# Recognition of an ArsR-family regulator by a nanobody: a study in substitutions

Some protein surfaces ask for two kinds of chemistry at once. The site studied here, on an ArsR family transcriptional regulator from Burkholderiales, has an oily patch formed by helix and strand residues, with positively charged side chains close by. A binder must cover the first without neglecting the second. Proteins of this family are typically DNA-binding repressors, many of them responsive to metals.

The binder is a nanobody, a single antibody domain that makes contact mainly through its loops, the CDRs. The structures and the verdicts below all come from computation; no binding was measured.

Target sequence: MDSNLVVRALGALAHESRLAIFRALVVAGPDGMAAGDIAQQVGLAPSSLSFHLKDLSHAELVSARQEGRFVFYTANFDVMKGLIGFLTENCCAGTQCS

Starting nanobody: QVQLVESGGGSVQAGGSLRLSCAASGYTLDDYATGWFRQAPGKEREGVAALNYAGDSTYYADSVKGRFTVSLDNAKNTVYLQMNSLKPEDTALYYCAAIDELFGDALSSDWYDYWGQGTQVTVSA

The two are predicted to dock like this:
């Protein structure tokens, strides 16, 4: 995962609401959550949630799919794994850490 | 500048038909999600019908299924709501709404940014 993508992802997560949204979607797993359920769970108005979901989507941290009249969101697990992998790569100068 | 103008409202007797139009300017409707909403006096605004960006998928409130049809005419940049078998309970101010990216419920007004001024539909018994 290239460092420009890492900076964009960290920048998108550096907000209390966006972090809460992302964590809710991580917990929901591959089925994701409908936008209305996200808004209720994190205590956001729809217009505020739409703004944050747009930022998270631009950072490739979440994906949307429309199922009938509802839009569902999932966390992008591969991007999350890539981010964690980048931050921990070559941990402890390649030696043992505890 | 995104603008929406509704037309085609009026008075009709129960069992009659009307066709509402929503003409858009400042953008192309096939790039937008569009919905029709209505508000009767003393009631909350409710979603009636919606269509996706290309007009291939449509959604309806249960109260209007089988009676109302939403469609898109790309050449005229206009969305239509065909209302058949009208009932007195269909009396309301009807609004057209649009958004460039739908993030939530297609039949919930909370997820739409652009709104027309509305056109009145009155259905007498």
């Amino acid at each position: 995962m290239d460092s420009n993508l890492v900076v964009r992802a960290l920048g998108a997560l550096a907000h209390e609401s966006r972090l809460a949204i992302f964590r809710a979607l991580v917990v929901a797993g591959p089925d994701g959550m409908a936008a209305g359920d996200i808004a209720q769970q994190v205590g956001l108005a729809p217009s505020s949630l739409s703004f944050h979901l747009k930022d998270l989507s631009h950072a490739e941290l979440v994906s949307a799919r429309q199922e009938g009249r509802f839009v569902f969101y999932t966390a992008n697990f591969d991007v999350m794994k890539g981010l964690i992998g980048f931050l921990t790569e070559n941990c402890c100068a390649g030696t043992q850490c505890s | 500048q995104v603008q929406l103008v509704e037309s085609g409202g009026g008075s009709v007797q129960a069992g009659g038909s009307l066709r509402l139009s929503c003409a858009a300017s400042g953008y192309t409707l096939d790039d937008y999600a569009t919905g029709w909403f209505r508000q009767a006096p003393g009631k909350e605004r409710e979603g009636v019908a919606a269509l996706n960006y290309a007009g291939d998928s449509t959604y309806y409130a249960d109260s209007v299924k089988g009676r109302f049809t939403v469609s898109l005419d790309n050449a005229k940049n206009t969305v239509y709501l065909q209302m058949n078998s009208l009932k007195p309970e269909d009396t309301a101010l009807y609004y057209c709404a649009a958004i460039d990216e739908l993030f939530g419920d297609a039949l919930s007004s909370d997820w739409y940014d652009y709104w027309g001024q509305g056109t009145q539909v009155t259905v007498s018994a």

Residues are numbered sequentially along each chain, not by an antibody scheme. In the starting model, CDR3 did most of the work. The binder's Trp111 lay against the target's Ala35, Pro46 and Leu49, and its Phe103 against Ser50, Leu53, Lys54 and Tyr73. The binder's Asp105 formed a salt bridge with the target's Arg69, while Gly104 and Ala106 paired backbone to backbone with the target's Val71 and Arg69. From CDR2, Tyr59 reached the target's Gly68 and Arg69. Each round altered one or two binder residues in the running best, which at first was this starting design.

Round 1. The substitution was Asp105Tyr, in CDR3. It was predicted to weaken binding greatly, and the running best was kept. Asp105 had paired its negative charge with the target's Arg69 and rested on Phe70. The model could not place Tyr105 reliably. A likely reason for the loss is that tyrosine is neutral and cannot form a salt bridge with arginine.

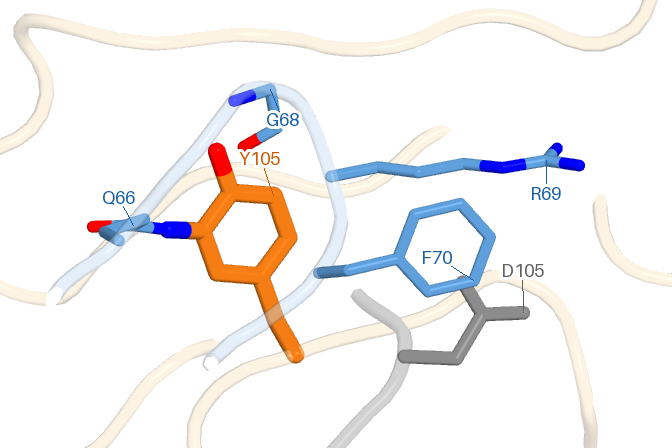
Asp105Tyr, with the old side chain in gray, the new one in orange and the target's Gln66, Gly68, Arg69 and Phe70 in blue. Throughout, dashed lines are the polar contacts of just the one model drawn; the discussion ignores those that don't recur across predictions.

Round 2. Phe103Ile changed a large aromatic residue of CDR3 to a smaller aliphatic one. The predicted effect was negative, and the substitution was not carried forward. Phe103 had covered the target's Ser50, Leu53, Lys54 and Tyr73, and its backbone had hydrogen-bonded to Tyr73. The position of Ile103 was uncertain in the model, so the contacts do not show why it fell short, nor whether an aromatic ring is required here.

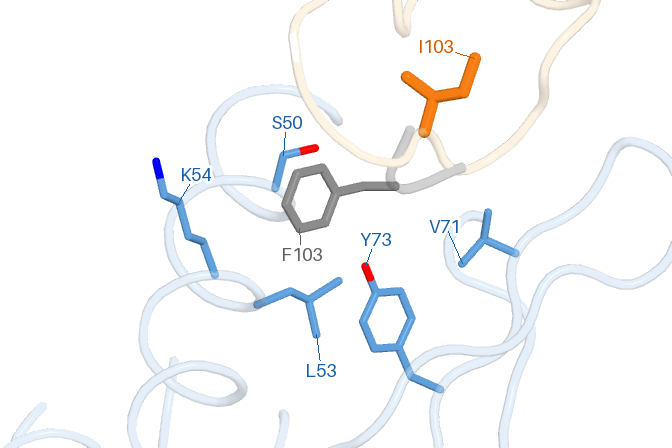
Phe103Ile beside the target's Ser50, Leu53, Lys54, Val71 and Tyr73.

Round 3. Gly104Thr + Asp110Thr altered two CDR3 positions together. The pair was predicted to destabilize the complex severely, and the running best stood. Gly104 had made a backbone-to-backbone hydrogen bond with the target's Val71, and Asp110 had lain against Pro46. Neither threonine was placed with confidence. Threonine adds bulk where glycine has no side chain, which may have contributed, but the round cannot divide the blame.

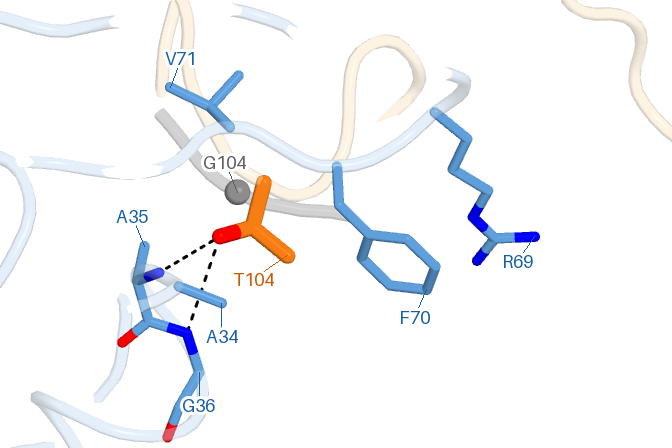
Gly104Thr near the target's Ala34, Ala35, Gly36, Arg69, Phe70 and Val71.

Round 4. Phe103Tyr + Gly104Ile changed two neighbors in CDR3. Together they underperformed in silico by a wide margin and were dropped. The original phenylalanine had packed against the target's Ser50, Leu53, Lys54 and Tyr73, while the glycine had bonded through its backbone to Val71. The model settled on no dependable position for either replacement. Crowding by the bulky isoleucine is a plausible cause, though the effect of Tyr103 was not isolated.

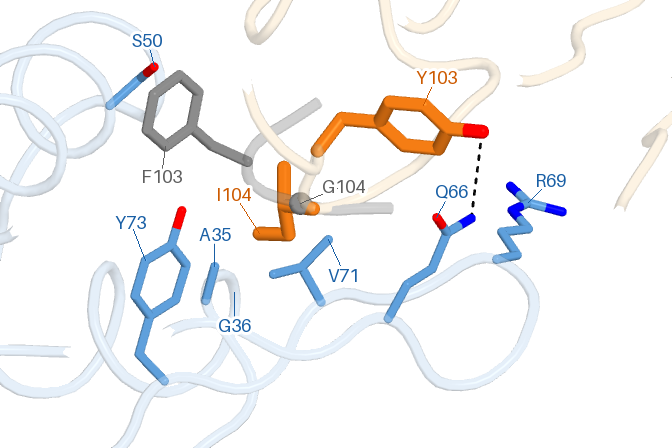
Phe103Tyr + Gly104Ile, with the target's Ala35, Gly36, Ser50, Gln66, Arg69, Val71 and Tyr73.

Round 5. Gly104Arg placed a long, positively charged side chain in the middle of CDR3. It was predicted to diminish binding sharply, leaving the running best unchanged. The glycine's contribution had been its backbone hydrogen bond with the target's Val71, and the pose of Arg104 could not be trusted. Because this substitution stood alone, the loss belongs to it, and the size of arginine is a reasonable suspect.

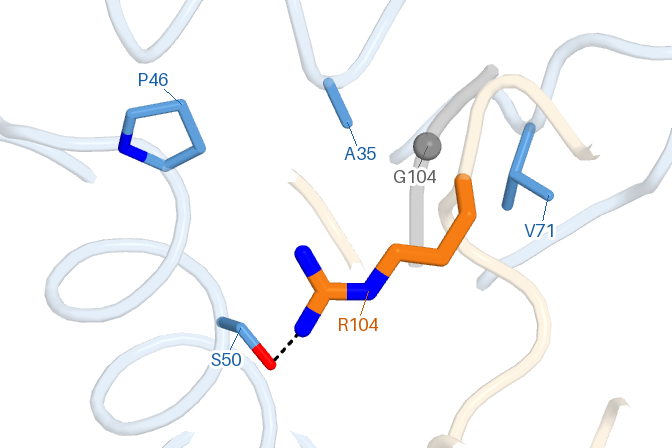
Gly104Arg near the target's Ala35, Pro46, Ser50 and Val71.

Round 6. Trp111Ile replaced the large aromatic residue near the end of CDR3. The complex was predicted to be strongly destabilized, and tryptophan was retained. Trp111 had spread over the target's Ala35, Pro46 and Leu49, an oily part of the site. Isoleucine is also oily but much smaller, so it probably could not cover the same area; its modelled position was unreliable.

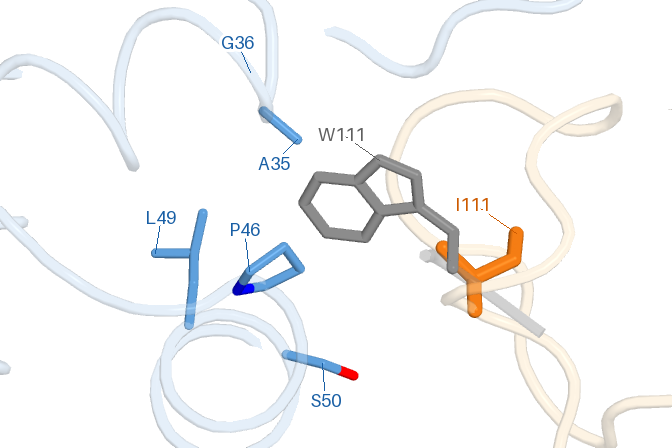
Trp111Ile against the target's Ala35, Gly36, Pro46, Leu49 and Ser50.

Round 7. Tyr59Phe + Asp105Arg joined a CDR2 change to one in CDR3. The predicted effect was strongly negative, and neither was kept. Tyr59 had used its side chain to hydrogen-bond to the backbone of the target's Gly68, also touching Arg69, and Asp105 had held Arg69 in a salt bridge. Neither new residue had a confident placement. Arginine at 105 would set like charges against each other, a probable source of trouble, but the share due to Phe59 is unknown.

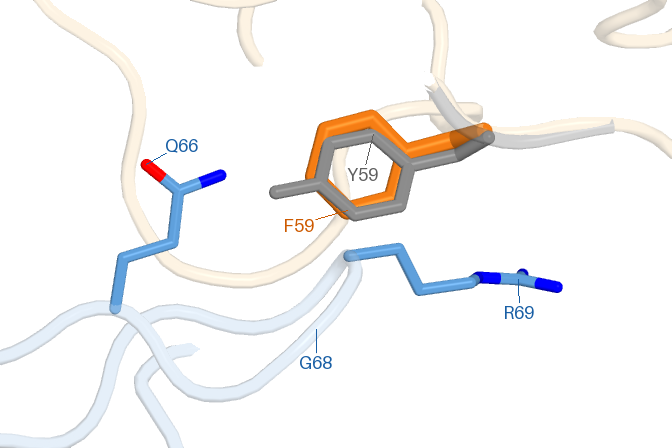
Tyr59Phe laid onto the earlier design's pose, with the target's Gln66, Gly68 and Arg69.

Round 8. Tyr59Ile + Phe103Thr again paired CDR2 with CDR3. This version outperformed the running best in silico and replaced it. Ile59 still packed on the target's Gly68 and Arg69 but gave up the hydrogen bond to Gly68. Thr103 lost contact with Leu53 and the backbone bond to Tyr73, yet gained a hydrogen bond to Ser50 while still touching Ser50, Lys54 and Tyr73. Elsewhere, the binder's Asp100 formed a salt bridge with the target's Lys54, and Glu101 packed on that lysine and bonded to it through its backbone. These added polar contacts may account for the gain, which belongs to the pair.

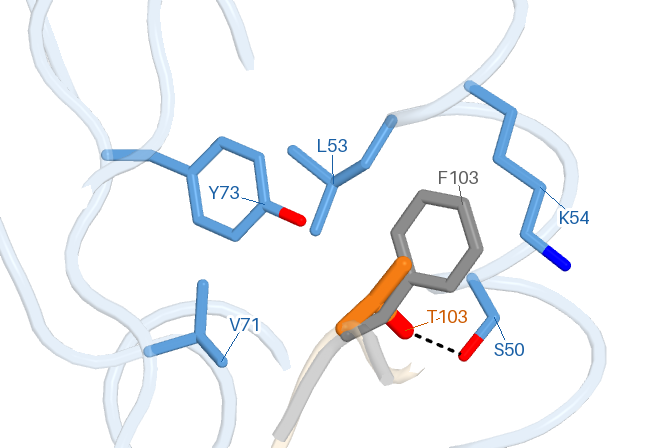
Phe103Thr near the target's Ser50, Leu53, Lys54, Val71 and Tyr73.

Round 9. Gly104Pro was made in the new running best. It was predicted to weaken binding greatly and was rejected. Gly104 was still bonded backbone to backbone with the target's Val71, whereas Pro104 had no reliable pose. Proline stiffens the chain, which may be costly at a residue that contributes through its backbone.

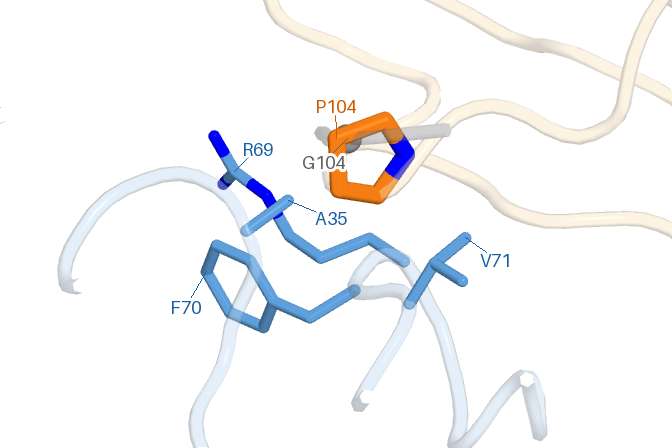
Gly104Pro laid onto the earlier design's pose, with the target's Ala35, Arg69, Phe70 and Val71.

Round 10. Asn52His + Asp110Gln changed one residue in CDR2 and one in CDR3. The combination was predicted to diminish binding, so the running best remained. Yet His52 kept the hydrogen bond that Asn52 had made to the target's Gln66 and also packed on it, the binder's Ser57 gained a bond to the same glutamine, and Gln110 still rested on Pro46. The contacts therefore do not explain the result, and neither substitution can be singled out.

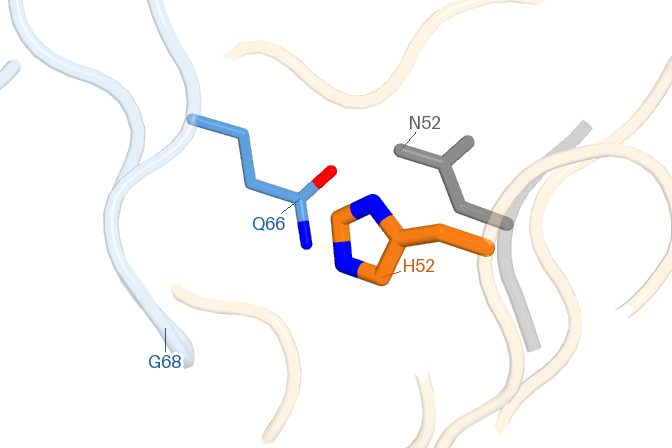
Asn52His near the target's Gln66 and Gly68.

Round 11. Tyr53Lys + Ile99Val altered two residues at the margin of the interface. The pair was predicted to strengthen binding and became the running best. Position 53 had no steady target contact before or after, and position 99 only grazed the target's Lys54 in both versions. Nearby, the backbone of Thr103 gained a hydrogen bond to Tyr73, but its packing there was lost, as were Asn52's bond to Gln66 and Glu101's backbone bond to Lys54. This mixed account leaves the improvement unexplained.

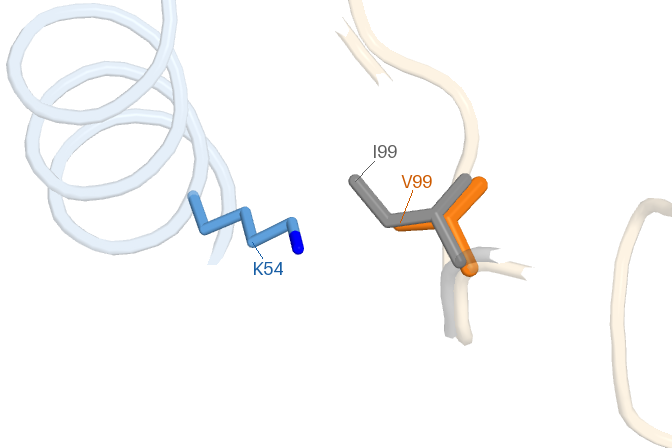
Ile99Val beside the target's Lys54.

Round 12. Asp105Ile put an oily side chain where the acid had been. It was predicted to destabilize the complex severely, and aspartate stayed. Asp105 had bridged to the target's Arg69 and packed on Phe70; Ile105 could not be positioned with confidence. Isoleucine might suit the phenylalanine, but it has no charge to offer the arginine, the likelier reason for the loss.

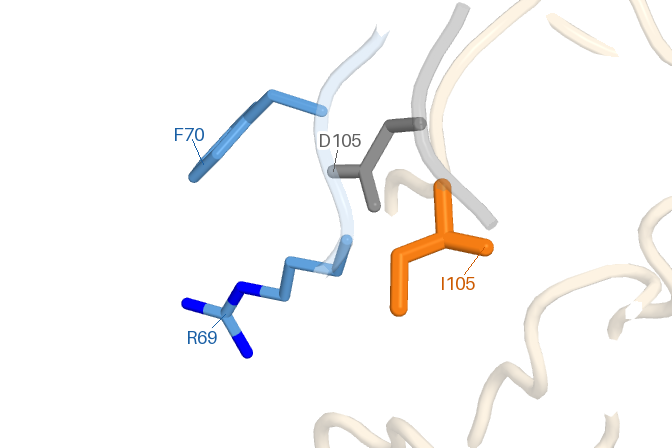
Asp105Ile with the target's Arg69 and Phe70.

Round 13. Gly104Tyr + Asp105Trp introduced two large aromatic residues side by side in CDR3. Their predicted effect was heavily negative, and both were discarded. The residues they replaced had supplied the backbone pairing with the target's Val71 and the salt bridge to Arg69, plus contact with Phe70. Neither aromatic residue was confidently placed. Added bulk is a plausible common cause, but the two effects cannot be separated.

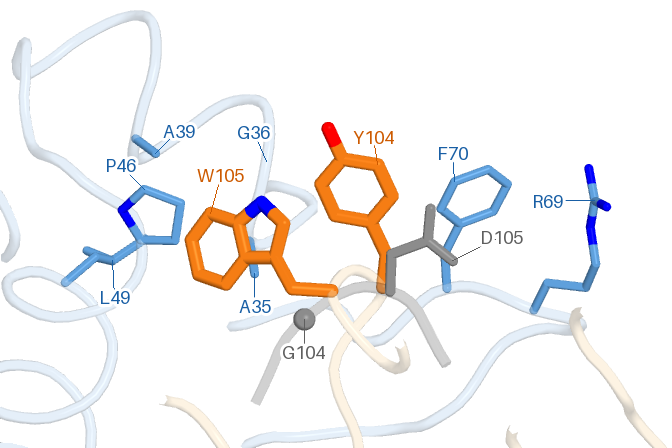
Gly104Tyr + Asp105Trp, with the target's Ala35, Gly36, Ala39, Pro46, Leu49, Arg69 and Phe70.

Round 14. Glu101Leu + Asp105Asn removed two negative charges from CDR3. The result underperformed the running best in silico and was not adopted. Leu101 still packed on the target's Lys54, as Glu101 had. Asn105 kept touching Arg69 and Phe70 but, being neutral, lost the salt bridge. Leu102's packing on Val71 and Gly104's backbone bond to it also disappeared. The missing charge pair probably mattered, although Leu101 may have contributed.

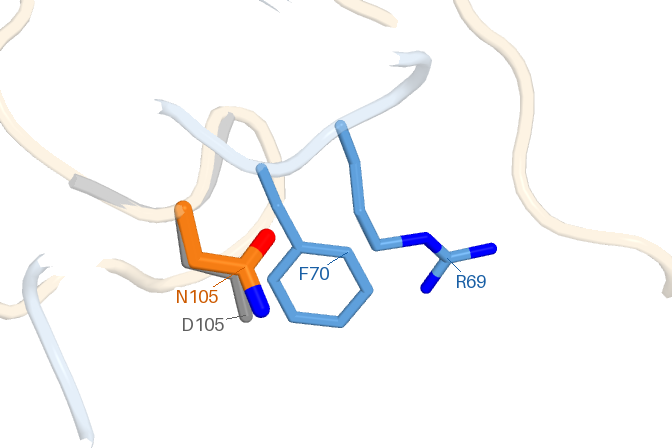
Asp105Asn near the target's Arg69 and Phe70.

Round 15. Ala33Val slightly enlarged a small, oily residue in CDR1. It was predicted to boost binding and was carried forward in the running best. Neither alanine nor valine had a steady contact with the target, and the one recorded difference was a loss: Ile59 no longer packed on Gly68. The gain is therefore not explained by the contacts, though it can be assigned to this single substitution.

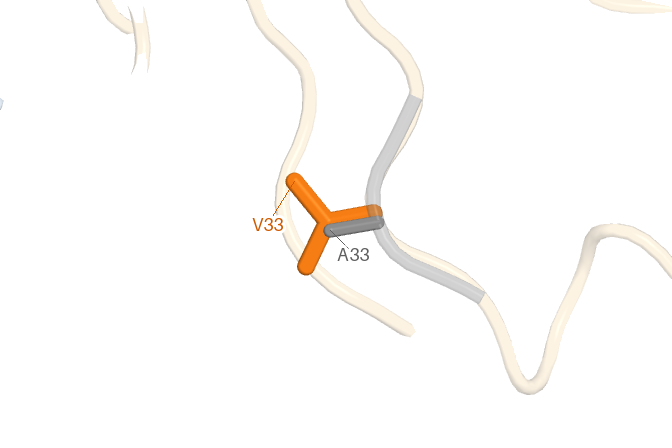
Ala33Val, with no target residue close enough to be drawn.

Round 16. Glu101Asp + Trp111Phe shortened an acid and exchanged one aromatic residue for a smaller one. The pair was predicted to weaken binding greatly, and the running best was unchanged. Asp101 made only marginal contact with the target's Lys54, where Glu101 had packed. Phe111 kept Pro46 but lost Ala35 and Leu49. Reduced coverage by the smaller ring is a likely factor, with the acid's share unresolved.

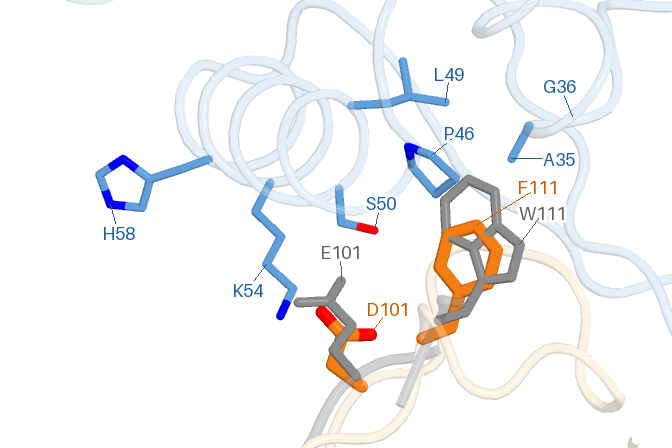
Glu101Asp + Trp111Phe, with the target's Ala35, Gly36, Pro46, Leu49, Ser50, Lys54 and His58.

Round 17. Asp105Gln + Asp110Ile replaced two CDR3 acids with neutral residues. Together they were predicted to destabilize the complex severely, and both acids were retained. Asp105 had been bridged to the target's Arg69 and in contact with Phe70, while Asp110 had packed on Pro46. Neither replacement had a dependable pose. Glutamine is polar but uncharged, so loss of the salt bridge is a probable contributor; the part played by Ile110 is unclear.

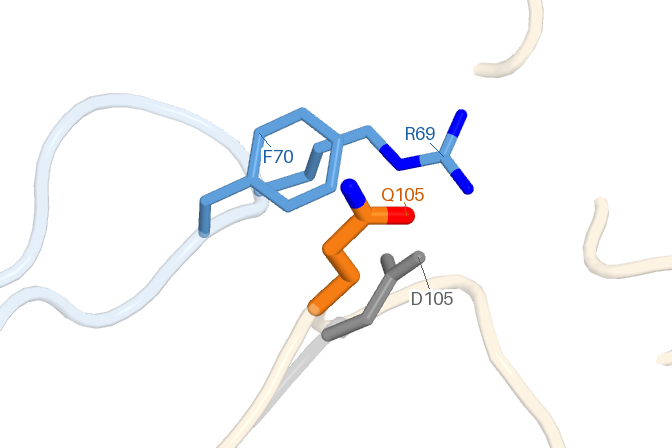
Asp105Gln laid onto the earlier design's pose, with the target's Arg69 and Phe70.

Round 18. Asp110Met tested a longer, oily side chain near the end of CDR3. The predicted effect was negative, and aspartate was kept. Both residues packed on the target's Pro46, so the contacts do not reveal why methionine was disfavored, even though no other substitution clouds the comparison.

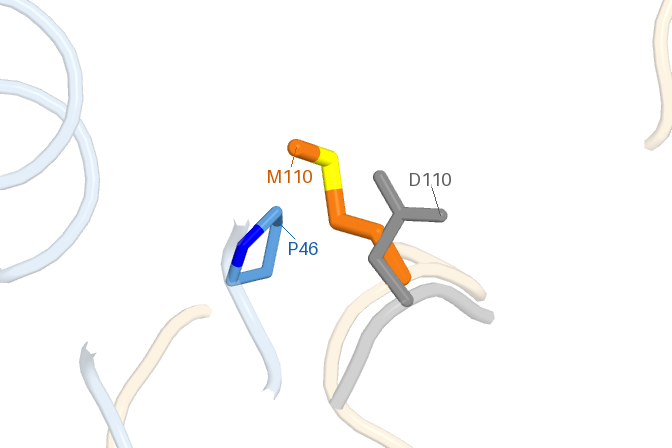
Asp110Met beside the target's Pro46.

The best design overall was therefore the one reached in Round 15. It carries Ala33Val, Tyr53Lys, Tyr59Ile, Ile99Val and Phe103Thr, and it was predicted to be far better than the starting nanobody, with moderate confidence in its modelled interface.

Final nanobody: QVQLVESGGGSVQAGGSLRLSCAASGYTLDDYVTGWFRQAPGKEREGVAALNKAGDSTIYADSVKGRFTVSLDNAKNTVYLQMNSLKPEDTALYYCAAVDELTGDALSSDWYDYWGQGTQVTVSA

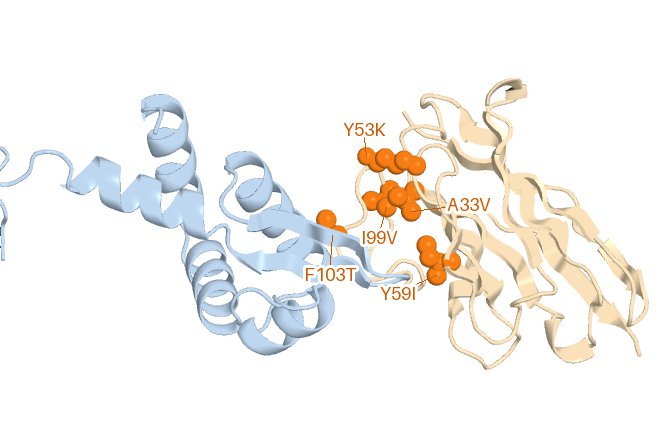
The whole final complex, with the target in pale blue, the binder in pale orange and the side chains that differ from the start as orange spheres.

What this target wants from a binder, as far as the predictions go, is a CDR3 that combines charge, compactness and aromatic cover. Position 105 favors aspartate, facing the target's Arg69. All six alternatives did worse, two of them alone, and even asparagine, which kept the packing, lost the salt bridge. Position 104 favors glycine, whose backbone pairs with Val71. Arginine and proline each failed alone, and threonine, isoleucine and tyrosine failed in company, so any side chain here looks risky.

Position 111 favors tryptophan over the oily surface of Ala35, Pro46 and Leu49. Isoleucine alone was much worse, and phenylalanine, tested with another change, covered less. Position 110 favors aspartate, though the contacts do not say why: methionine lost on its own, and threonine, glutamine and isoleucine lost in pairs.

Position 103 appears to suit a small polar residue. Threonine, bonded to Ser50, was favored together with isoleucine at 59, whereas isoleucine at 103 was not. At position 59, an oily side chain resting on Arg69 seems sufficient, although that too rests on the paired result. Acids at 100 and 101 sit well beside Lys54, but position 100 was never varied and 101 was changed only alongside other residues. Asn52, which bonds to Gln66, likewise has no isolated test.

Finally, the gains from valine at 33 and from the pair at 53 and 99 are a reminder that residues with little or no target contact can still shift a prediction. The predictions favor keeping the charge pair with Arg69, the bare backbone at 104 and the broad ring at 111, and avoiding bulk at 104, neutral or positive residues at 105 and smaller side chains at 111.